# An antibody Fv against an AfsR/SARP family regulator

The target is an AfsR/SARP family transcriptional regulator from Streptomyces, possibly a single domain of it.

Target sequence: MRFGVLGPLAVWTADGEPVPIPGAKVRALLAHLLVEPGRAVSVGRLVDELWGAALPDDPGNTLQGKVSQLRRALERAEPGGRELVVSGAGASGYLLRTGPGAVDAGRF

Starting Fv, numbered sequentially along each chain: VH: EVQLQQSGAELVKAGASVKLSCPASGLTSTNLFIHWVKQRPEQGLEWIGRIRPYYGSTKFDPKFQGKATITADTSSNTAYLQLSSLTSEDTAVYYCARQLGFDLGYWGQGTTLTVSS VL: DIQMTQSSSSFSVSLGDRVTITCKATEDIGDYLAWYQQKPGSAPRLLISGASTLQTGVPSRFSGSGSGKDYTLSITSLQTEDVATYYCQQNLDYPRTFGGGTKLEIK

The two are predicted to dock like this:
């Protein structure tokens, strides 16, 4: 799986087929995980970045729903894709597990 | 510039096979996706399948499994649709189209296939 | 497989009308929807990508909207060249299924 963040968010399979990521919040979630690939982003930080002052009634549960949607989109594209979105221990949040050179910003 | 110039009309007997071609004028990319779409007379569009010629990888609508085969010649960026065991239900216009983003952005003019009894 | 339904197979329309064509998916397709225009004897033409993004050269009287399972193509101030059959297609997943089409006919 490869990721482009230097322009509009883009996702490709390893063989270069474009991957649809449905939903503006799901795309925003992925973009935030791509800022520092492999580093966990806390639940609180993700909730703040995605909703700001306009919080949903249950932000933690709503975030879990968006993470589940992201995992399904990645798995539909490639077997094992859901496992790229890793839960941290306790409330430490989520991270995106990528290989070397999988993110275009990291290739400078 | 991408231009899709499909092969000419075909008249083929029931039970035979046919191979339709979709050469891509002015295109030398090995990373393109070519789709095939069927349209029976005065009816809607049906997605048949697509090929990525660089890898030879295909996807099909299950309705066309065993009926349709999609291949490509990577040296010429030409895709082919082969239809087997032809029946009157295969009488249609067959379009090839090149993918743009997620959509079918560039279409050939269509090849009319007529299956005679 | 995701199925696409266009509830009306045809509309009788007059020049200058506002026309709305609907398309419904069996699943949430997250705006991965295209609209195509087809005139008799011609190949389809891509009008709208991503549910709402007009393609280059498409007149601004065309617009796309909707979300989830429900999408619309709108034409404001219908013109003679807009008389055609319109198809939606989902491109979230394979097979990339089309709607059944909606034909516009002049009254």
């Amino acid at each position: 799986m490869r990721f482009g963040v230097l322009g509009p968010l883009a996702v490709w399979t390893a063989d270069g087929e474009p991957v649809p990521i449905p939903g503006a919040k799901v795309r925003a979630l992925l973009a935030h995980l791509l800022v520092e690939p492999g580093r966990a982003v806390s639940v609180g930080r993700l909730v703040d970045e995605l909703w700001g002052a306009a919080l949903p009634d249950d932000p933690g549960n709503t975030l879990q729903g968006k993470v589940s949607q992201l995992r399904r989109a990645l798995e539909r594209a490639e077997p094992g894709g859901r496992e790229l979105v890793v839960s941290g221990a306790g409330a430490s949040g989520y991270l995106l597990r990528t290989g070397p050179g999988a993110v275009d910003a990291g290739r400078f | 510039e991408v231009q899709l110039q499909q092969s000419g009309a075909e008249l083929v007997k029931a039970g035979a096979s046919v191979k339709l071609s979709c050469p891509a004028s002015g295109l030398t990319s090995t990373n393109l996706f070519i789709h095939w779409v069927k349209q029976r007379p005065e009816q809607g569009l049906e997605w048949i399948g697509r090929i990525r010629p660089y890898y030879g990888s295909t996807k099909f609508d299950p309705k066309f499994q065993g009926k349709a085969t999609i291949t490509a010649d990577t040296s010429s960026n030409t895709a082919y649709l082969q239809l087997s065991s032809l029946t009157s239900e295969d009488t249609a216009v067959y379009y090839c189209a090149r993918q743009l983003g997620f959509d079918l952005g560039y279409w050939g003019q269509g090849t009319t296939l007529t299956v005679s009894s | 497989d995701i199925q696409m339904t266009q509830s009306s197979s045809s509309f009788s329309v007059s020049l200058g009308d506002r026309v709305t064509i609907t398309c419904k998916a069996t699943e949430d397709i997250g705006d991965y929807l295209a609209w195509y225009q087809q005139k008799p004897g011609s190949a389809p033409r891509l009008l709208i990508s991503g549910a709402s993004t007009l393609q280059t050269g498409v007149p601004s009287r065309f617009s796309g909207s909707g979300s989830g399972k429900d999408y619309t193509l709108s034409i404001t101030s219908l013109q003679t060249e807009d008389v055609a059959t319109y198809y939606c297609q989902q491109n979230l997943d394979y097979p990339r299924t089309f709607g059944g089409g909606t034909k516009l006919e002049i009254k």

Every structure and outcome here comes from prediction, and no binding has been measured.

## The CDR1 loops and their neighbors

Trial 1 makes light-chain Y32F and ranks level with the starting design, which remains the parent. In CDR-L1, either ring lies against target P20, I21 and P22, but phenylalanine lacks tyrosine's hydrogen bond to the I21 backbone. The ring's contact with this proline-rich stretch appears to matter more than the hydroxyl.

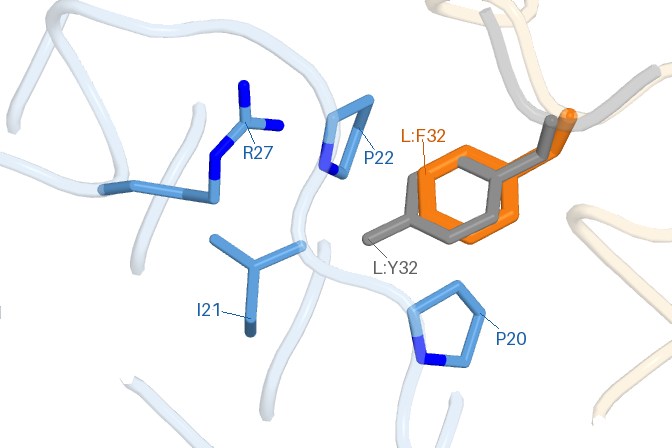
Light-chain Y32F beside target P20, I21, P22 and R27, with the old side chain gray, the new one orange and target residues blue. Dashes in these pictures mark polar contacts in a single prediction; the text counts only contacts that most of the models share.

Trial 2 combines heavy-chain T30E/N31F with light-chain Y32F and ranks worse. Neither CDR-H1 residue has a stable target contact in the parent, and the variant cannot be placed reliably. Y32F is neutral alone, so suspicion falls on the heavy-chain pair or the combination.

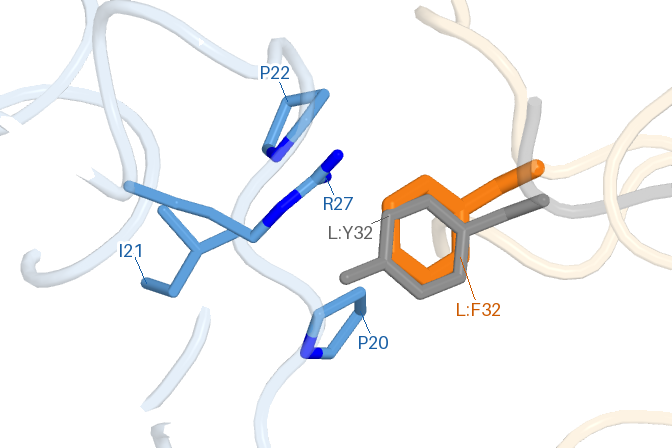
Light-chain Y32F near target P20, I21, P22 and R27.

With heavy-chain F33H/Y55E and light-chain G30N, trial 3 also ranks worse. In the parent, heavy-chain F33 rests on target E17 and P18, heavy-chain Y55 rests on D15, and light-chain G30 grazes P22 and G23. The variant's position is uncertain, though a glutamate beside the acidic D15 is a plausible liability.

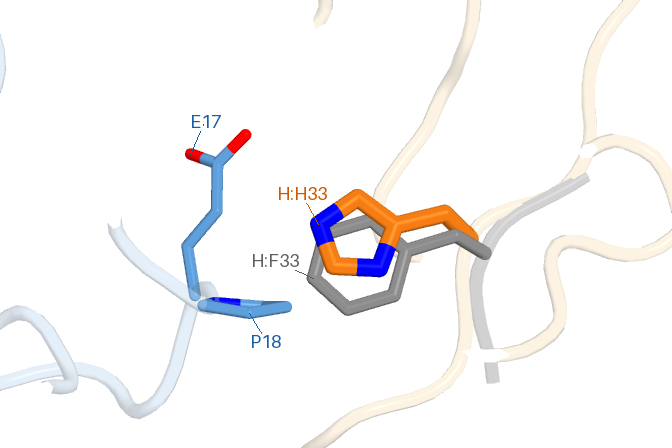
Heavy-chain F33H with target E17 and P18, the variant overlaid on the earlier design's pose.

Trial 4, heavy-chain N31F/F33L/L100E with light-chain Y32F, ranks better and becomes the parent. Heavy-chain F31 gains contact with target G16, whose lack of a side chain lets a ring approach the backbone. The smaller L33 keeps target E17 but lets go of P18, and position 100 in CDR-H3 has no lasting contact before or after. Light-chain F32 again keeps its packing without the hydrogen bond. No single replacement can be credited.

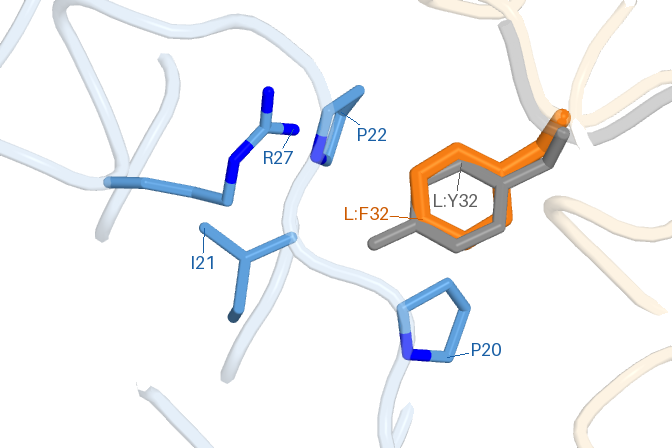
Light-chain Y32F alongside target P20, I21, P22 and R27.

## CDR-H2, CDR-H3 and the target's D15–P22 loop

Heavy-chain G101A, in trial 5, leaves the ranking essentially unchanged and is not kept. Both residues only brush target P18, so the added methyl group in CDR-H3 seems to find little to engage.

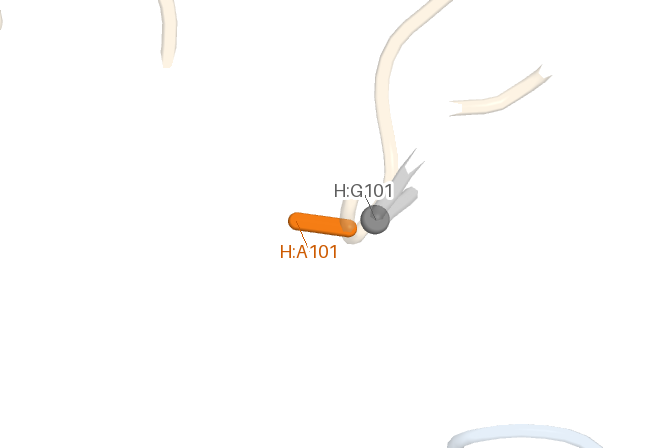
Heavy-chain G101A, with no target residue close enough to be drawn.

Trial 6 makes heavy-chain R52N, ranks far better and supplies the new parent. The CDR-H2 arginine hydrogen-bonds to the backbone of target D15 and leans on D15 and G16, although the salt bridge it forms in the starting design is already absent. Asparagine keeps the backbone bond and gives up the packing, while heavy-chain S57 comes into contact with D15. A short amide may supply the useful bond while letting the rest of the loop settle closer.

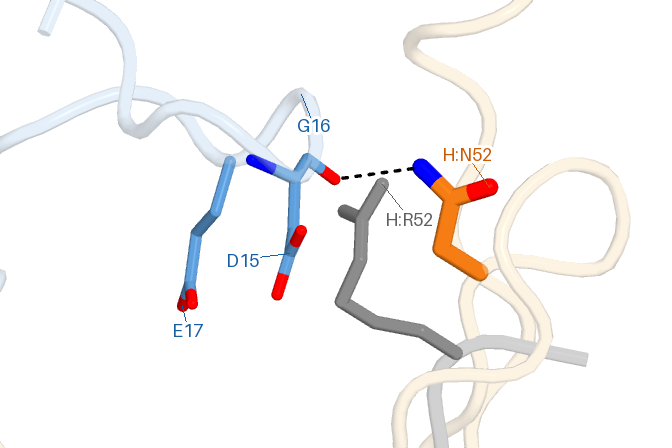
Heavy-chain R52N with target D15, G16 and E17.

In trial 7, heavy-chain S57R/F102Y with light-chain L92F ranks far worse. Heavy-chain R57 adds a salt bridge to target D15, and Y102 keeps the packing on P18, V19 and P20 while adding a hydrogen bond to the V19 backbone. Light-chain F92 meets P20, P22 and R76 just as leucine does. These contacts do not explain the drop; extra bulk or the cost of burying polar groups might.

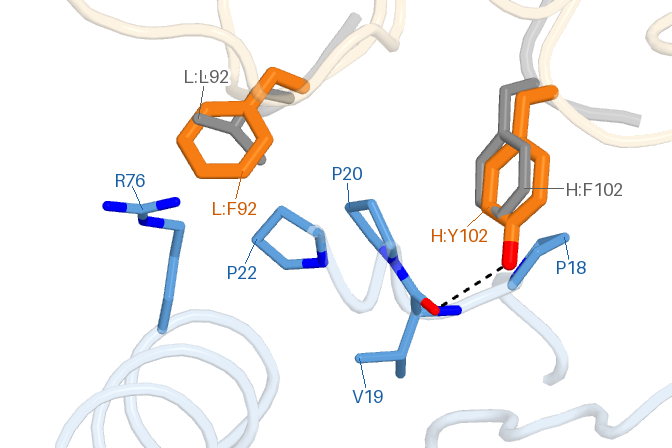
Heavy-chain F102Y and light-chain L92F among target P18, V19, P20, P22 and R76.

Trial 8 pairs heavy-chain Y55S/G101L with light-chain L92I, and the result ranks worse. Heavy-chain S55 trades the ring's packing on target D15 for a hydrogen bond, and S57 loses its hold on D15. Heavy-chain L101 still only skims P18, while light-chain I92 keeps leucine's partners. Thinner cover over D15 is a possible cause, but it is not isolated.

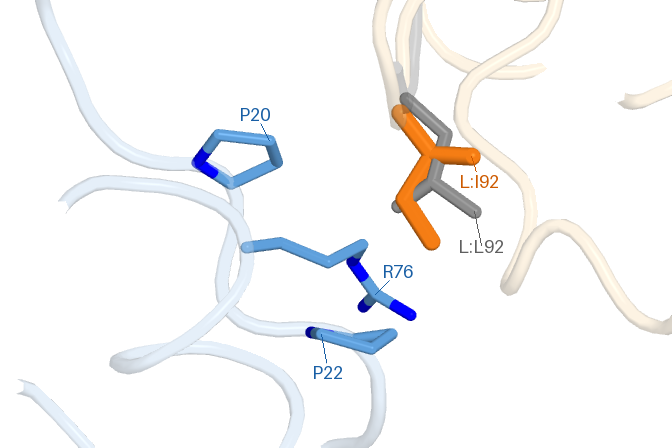
Light-chain L92I against target P20, P22 and R76.

## The flanks of the site, from R2 to R76

Trial 9 restores starting residues through heavy-chain F31N/L33F and light-chain F32Y, and ranks about even with the parent, which stays. Heavy-chain F31, by now resting on target W12 and G16, gives way to an asparagine that hardly reaches G16. Heavy-chain F33 covers G16 as well as E17, S57 leaves D15, and light-chain Y32 recovers its bond to I21. Gains and losses may cancel, but with heavy-chain N52 and E100 present, either set of residues serves.

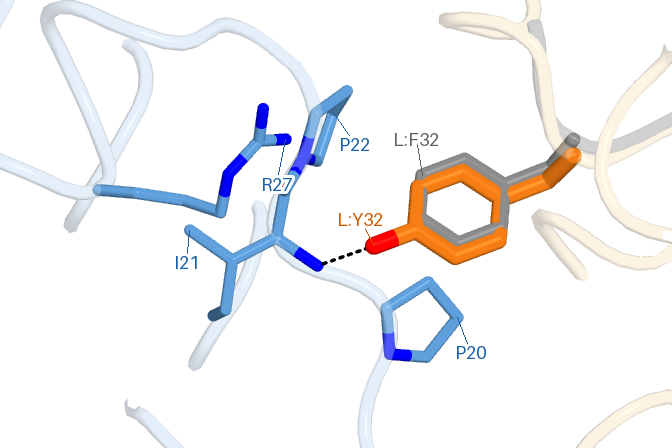
Light-chain F32Y next to target P20, I21, P22 and R27.

Heavy-chain F31Y/Y55G/S57P with light-chain L92G ranks far worse in trial 10, and no dependable binding geometry emerges. The glycines remove side chains that rest on target D15 and on P20, P22 and R76. Proline may distort CDR-H2 beside D15, and tyrosine adds a hydroxyl to the ring facing W12. Any of these could contribute.

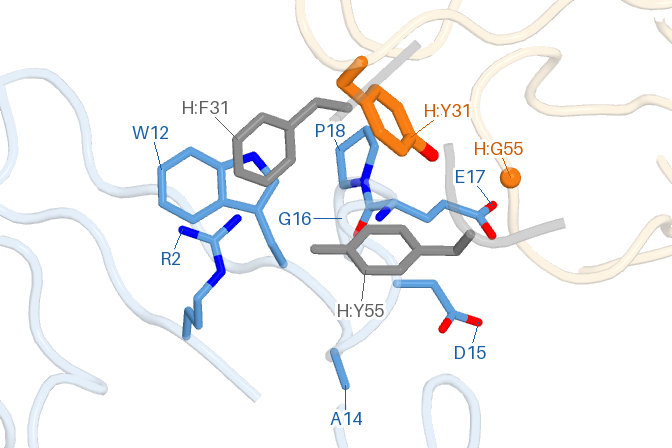
Heavy-chain F31Y/Y55G with target R2, W12, A14, D15, G16, E17 and P18.

Trial 11, heavy-chain T30E/L32V with light-chain N91T, ranks better and is carried forward as the parent. Heavy-chain T30 only grazes target D15 and G16, whereas the longer, negatively charged E30 forms a salt bridge with R2 on a target strand. Heavy-chain position 32 remains without a stable contact, light-chain position 91 still just brushes P20, and light-chain L92 slips off P20. The salt bridge is the likeliest benefit, but it is not tested alone, and T30E also appears in the worse-ranked trial 2, so its value may depend on context.

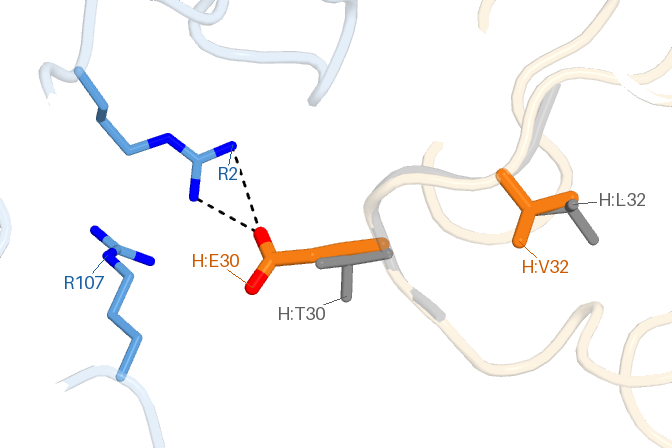
Heavy-chain T30E/L32V with target R2 and R107.

## The central contacts and the light-chain rim

Trial 12 introduces heavy-chain Y55I/F102H and light-chain D93P/R96K, and ranks far worse. Each replacement alters an existing contact: the heavy-chain rings on target D15 and P18–P20, light-chain D93 against R76, and light-chain R96 in a salt bridge with E17. Histidine is more polar than phenylalanine, proline removes a charge, and lysine lacks arginine's forked head. The complex is too uncertain to show which matters.

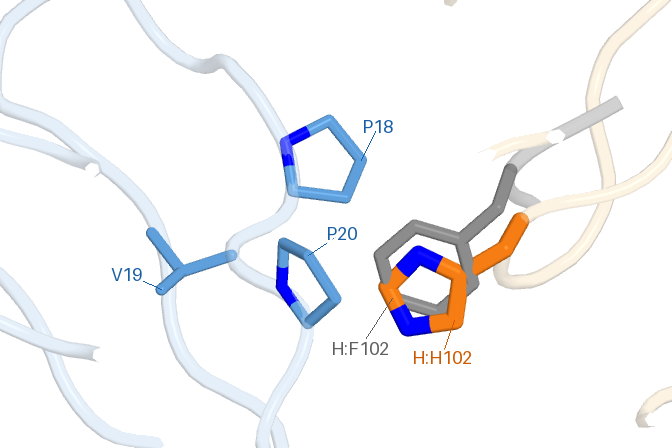
Heavy-chain F102H beside target P18, V19 and P20.

For trial 13, heavy-chain N52H/G101I with light-chain F32Y, the ranking is again far worse. Heavy-chain H52 lies on target G16 without bonding to the D15 backbone, and F31 loses G16. Heavy-chain I101 remains at the fringe of P18, while light-chain Y32 bonds to I21 and L92 regains P20. Since the light-chain ring swap is neutral in trial 1, the lost D15 bond is a reasonable suspect, though isoleucine could also strain CDR-H3.

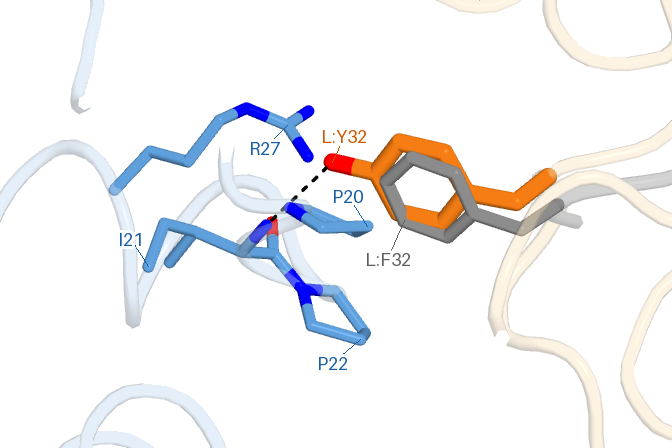
Light-chain F32Y with target P20, I21, P22 and R27.

Trial 14 brings heavy-chain S57N/Q99M together with light-chain G30V and ranks far worse. Heavy-chain M99 and light-chain V30 turn glancing contacts into packing on target P18 and P22 respectively, but heavy-chain N57 scarcely reaches D15. Nearby, heavy-chain L33 moves from E17 to P18 and Y55 gains G16, while light-chain L92 moves from P22 to P20 and D93 loses R76. The added hydrophobic bulk may shift the whole fit unfavorably.

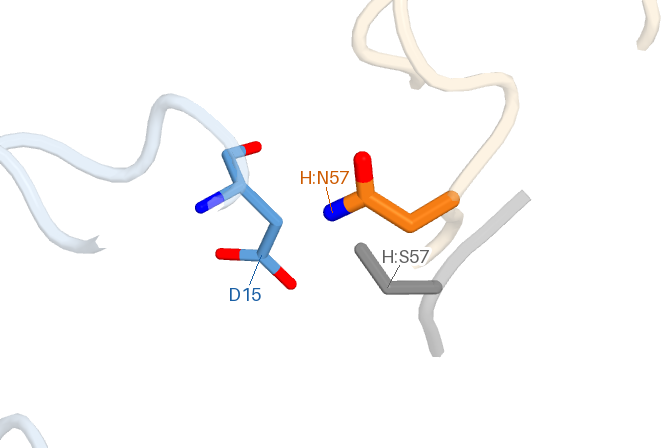
Heavy-chain S57N near target D15.

Light-chain E27K, the sole replacement in trial 15, ranks worse. Neither residue holds a lasting target contact from this CDR-L1 position, so contacts offer no explanation. Reversing the charge may be unfavorable at longer range, given target arginines such as R72 on this side.

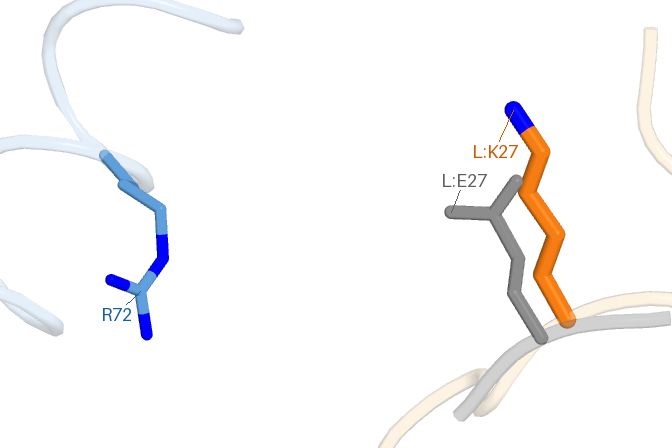
Light-chain E27K with target R72.

## The resulting complex

The best design is that of trial 11, which ranks far better than the start and has a confidently predicted interface. It carries heavy-chain T30E/N31F/L32V/F33L/R52N/L100E and light-chain Y32F/N91T.

Final sequence: VH: EVQLQQSGAELVKAGASVKLSCPASGLTSEFVLIHWVKQRPEQGLEWIGRINPYYGSTKFDPKFQGKATITADTSSNTAYLQLSSLTSEDTAVYYCARQEGFDLGYWGQGTTLTVSS VL: DIQMTQSSSSFSVSLGDRVTITCKATEDIGDFLAWYQQKPGSAPRLLISGASTLQTGVPSRFSGSGSGKDYTLSITSLQTEDVATYYCQQTLDYPRTFGGGTKLEIK

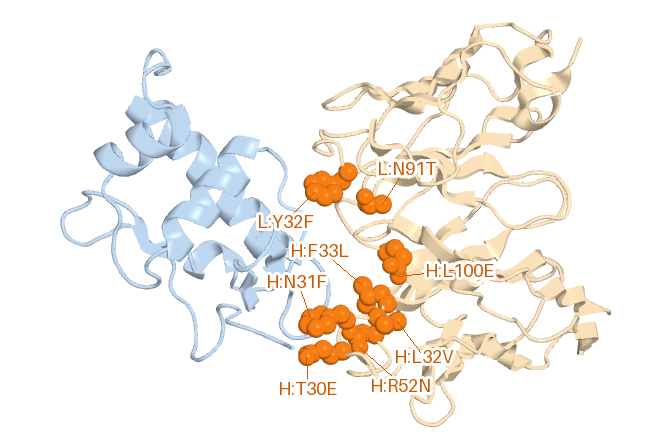
The whole final complex, with the target pale blue, the binder pale orange and side chains that differ from the start as orange spheres.

## What this target wants

The predictions favor a binder that follows the target's D15–P22 loop, with polar partners at its acidic end and nonpolar surfaces along its prolines. At D15 they prefer a compact hydrogen-bonding residue at heavy-chain 52, where asparagine gives the one gain traced to a single replacement. The best design surrounds it with a ring at heavy-chain 55 and a small serine at 57. Target E17 is held by salt bridges from heavy-chain R50 and light-chain R96, a hydrogen bond from light-chain Y94, and packing from heavy-chain L33.

Along target P18–P22, the favored designs use heavy-chain F102, either phenylalanine or tyrosine at light-chain 32, and light-chain L92. On the flanks, heavy-chain F31 covers W12 and G16, though it appears replaceable, and acidic residues at heavy-chain 30 and light-chain 93 face R2 and R76.

The predictions disfavor lysine at light-chain 27. Less certainly, because these replacements come in groups, they argue against removing the ring at heavy-chain 55, replacing S57 or F102, putting large side chains at heavy-chain 101, and altering light-chain L92. An added hydrogen bond or salt bridge does not by itself promise stronger predicted binding.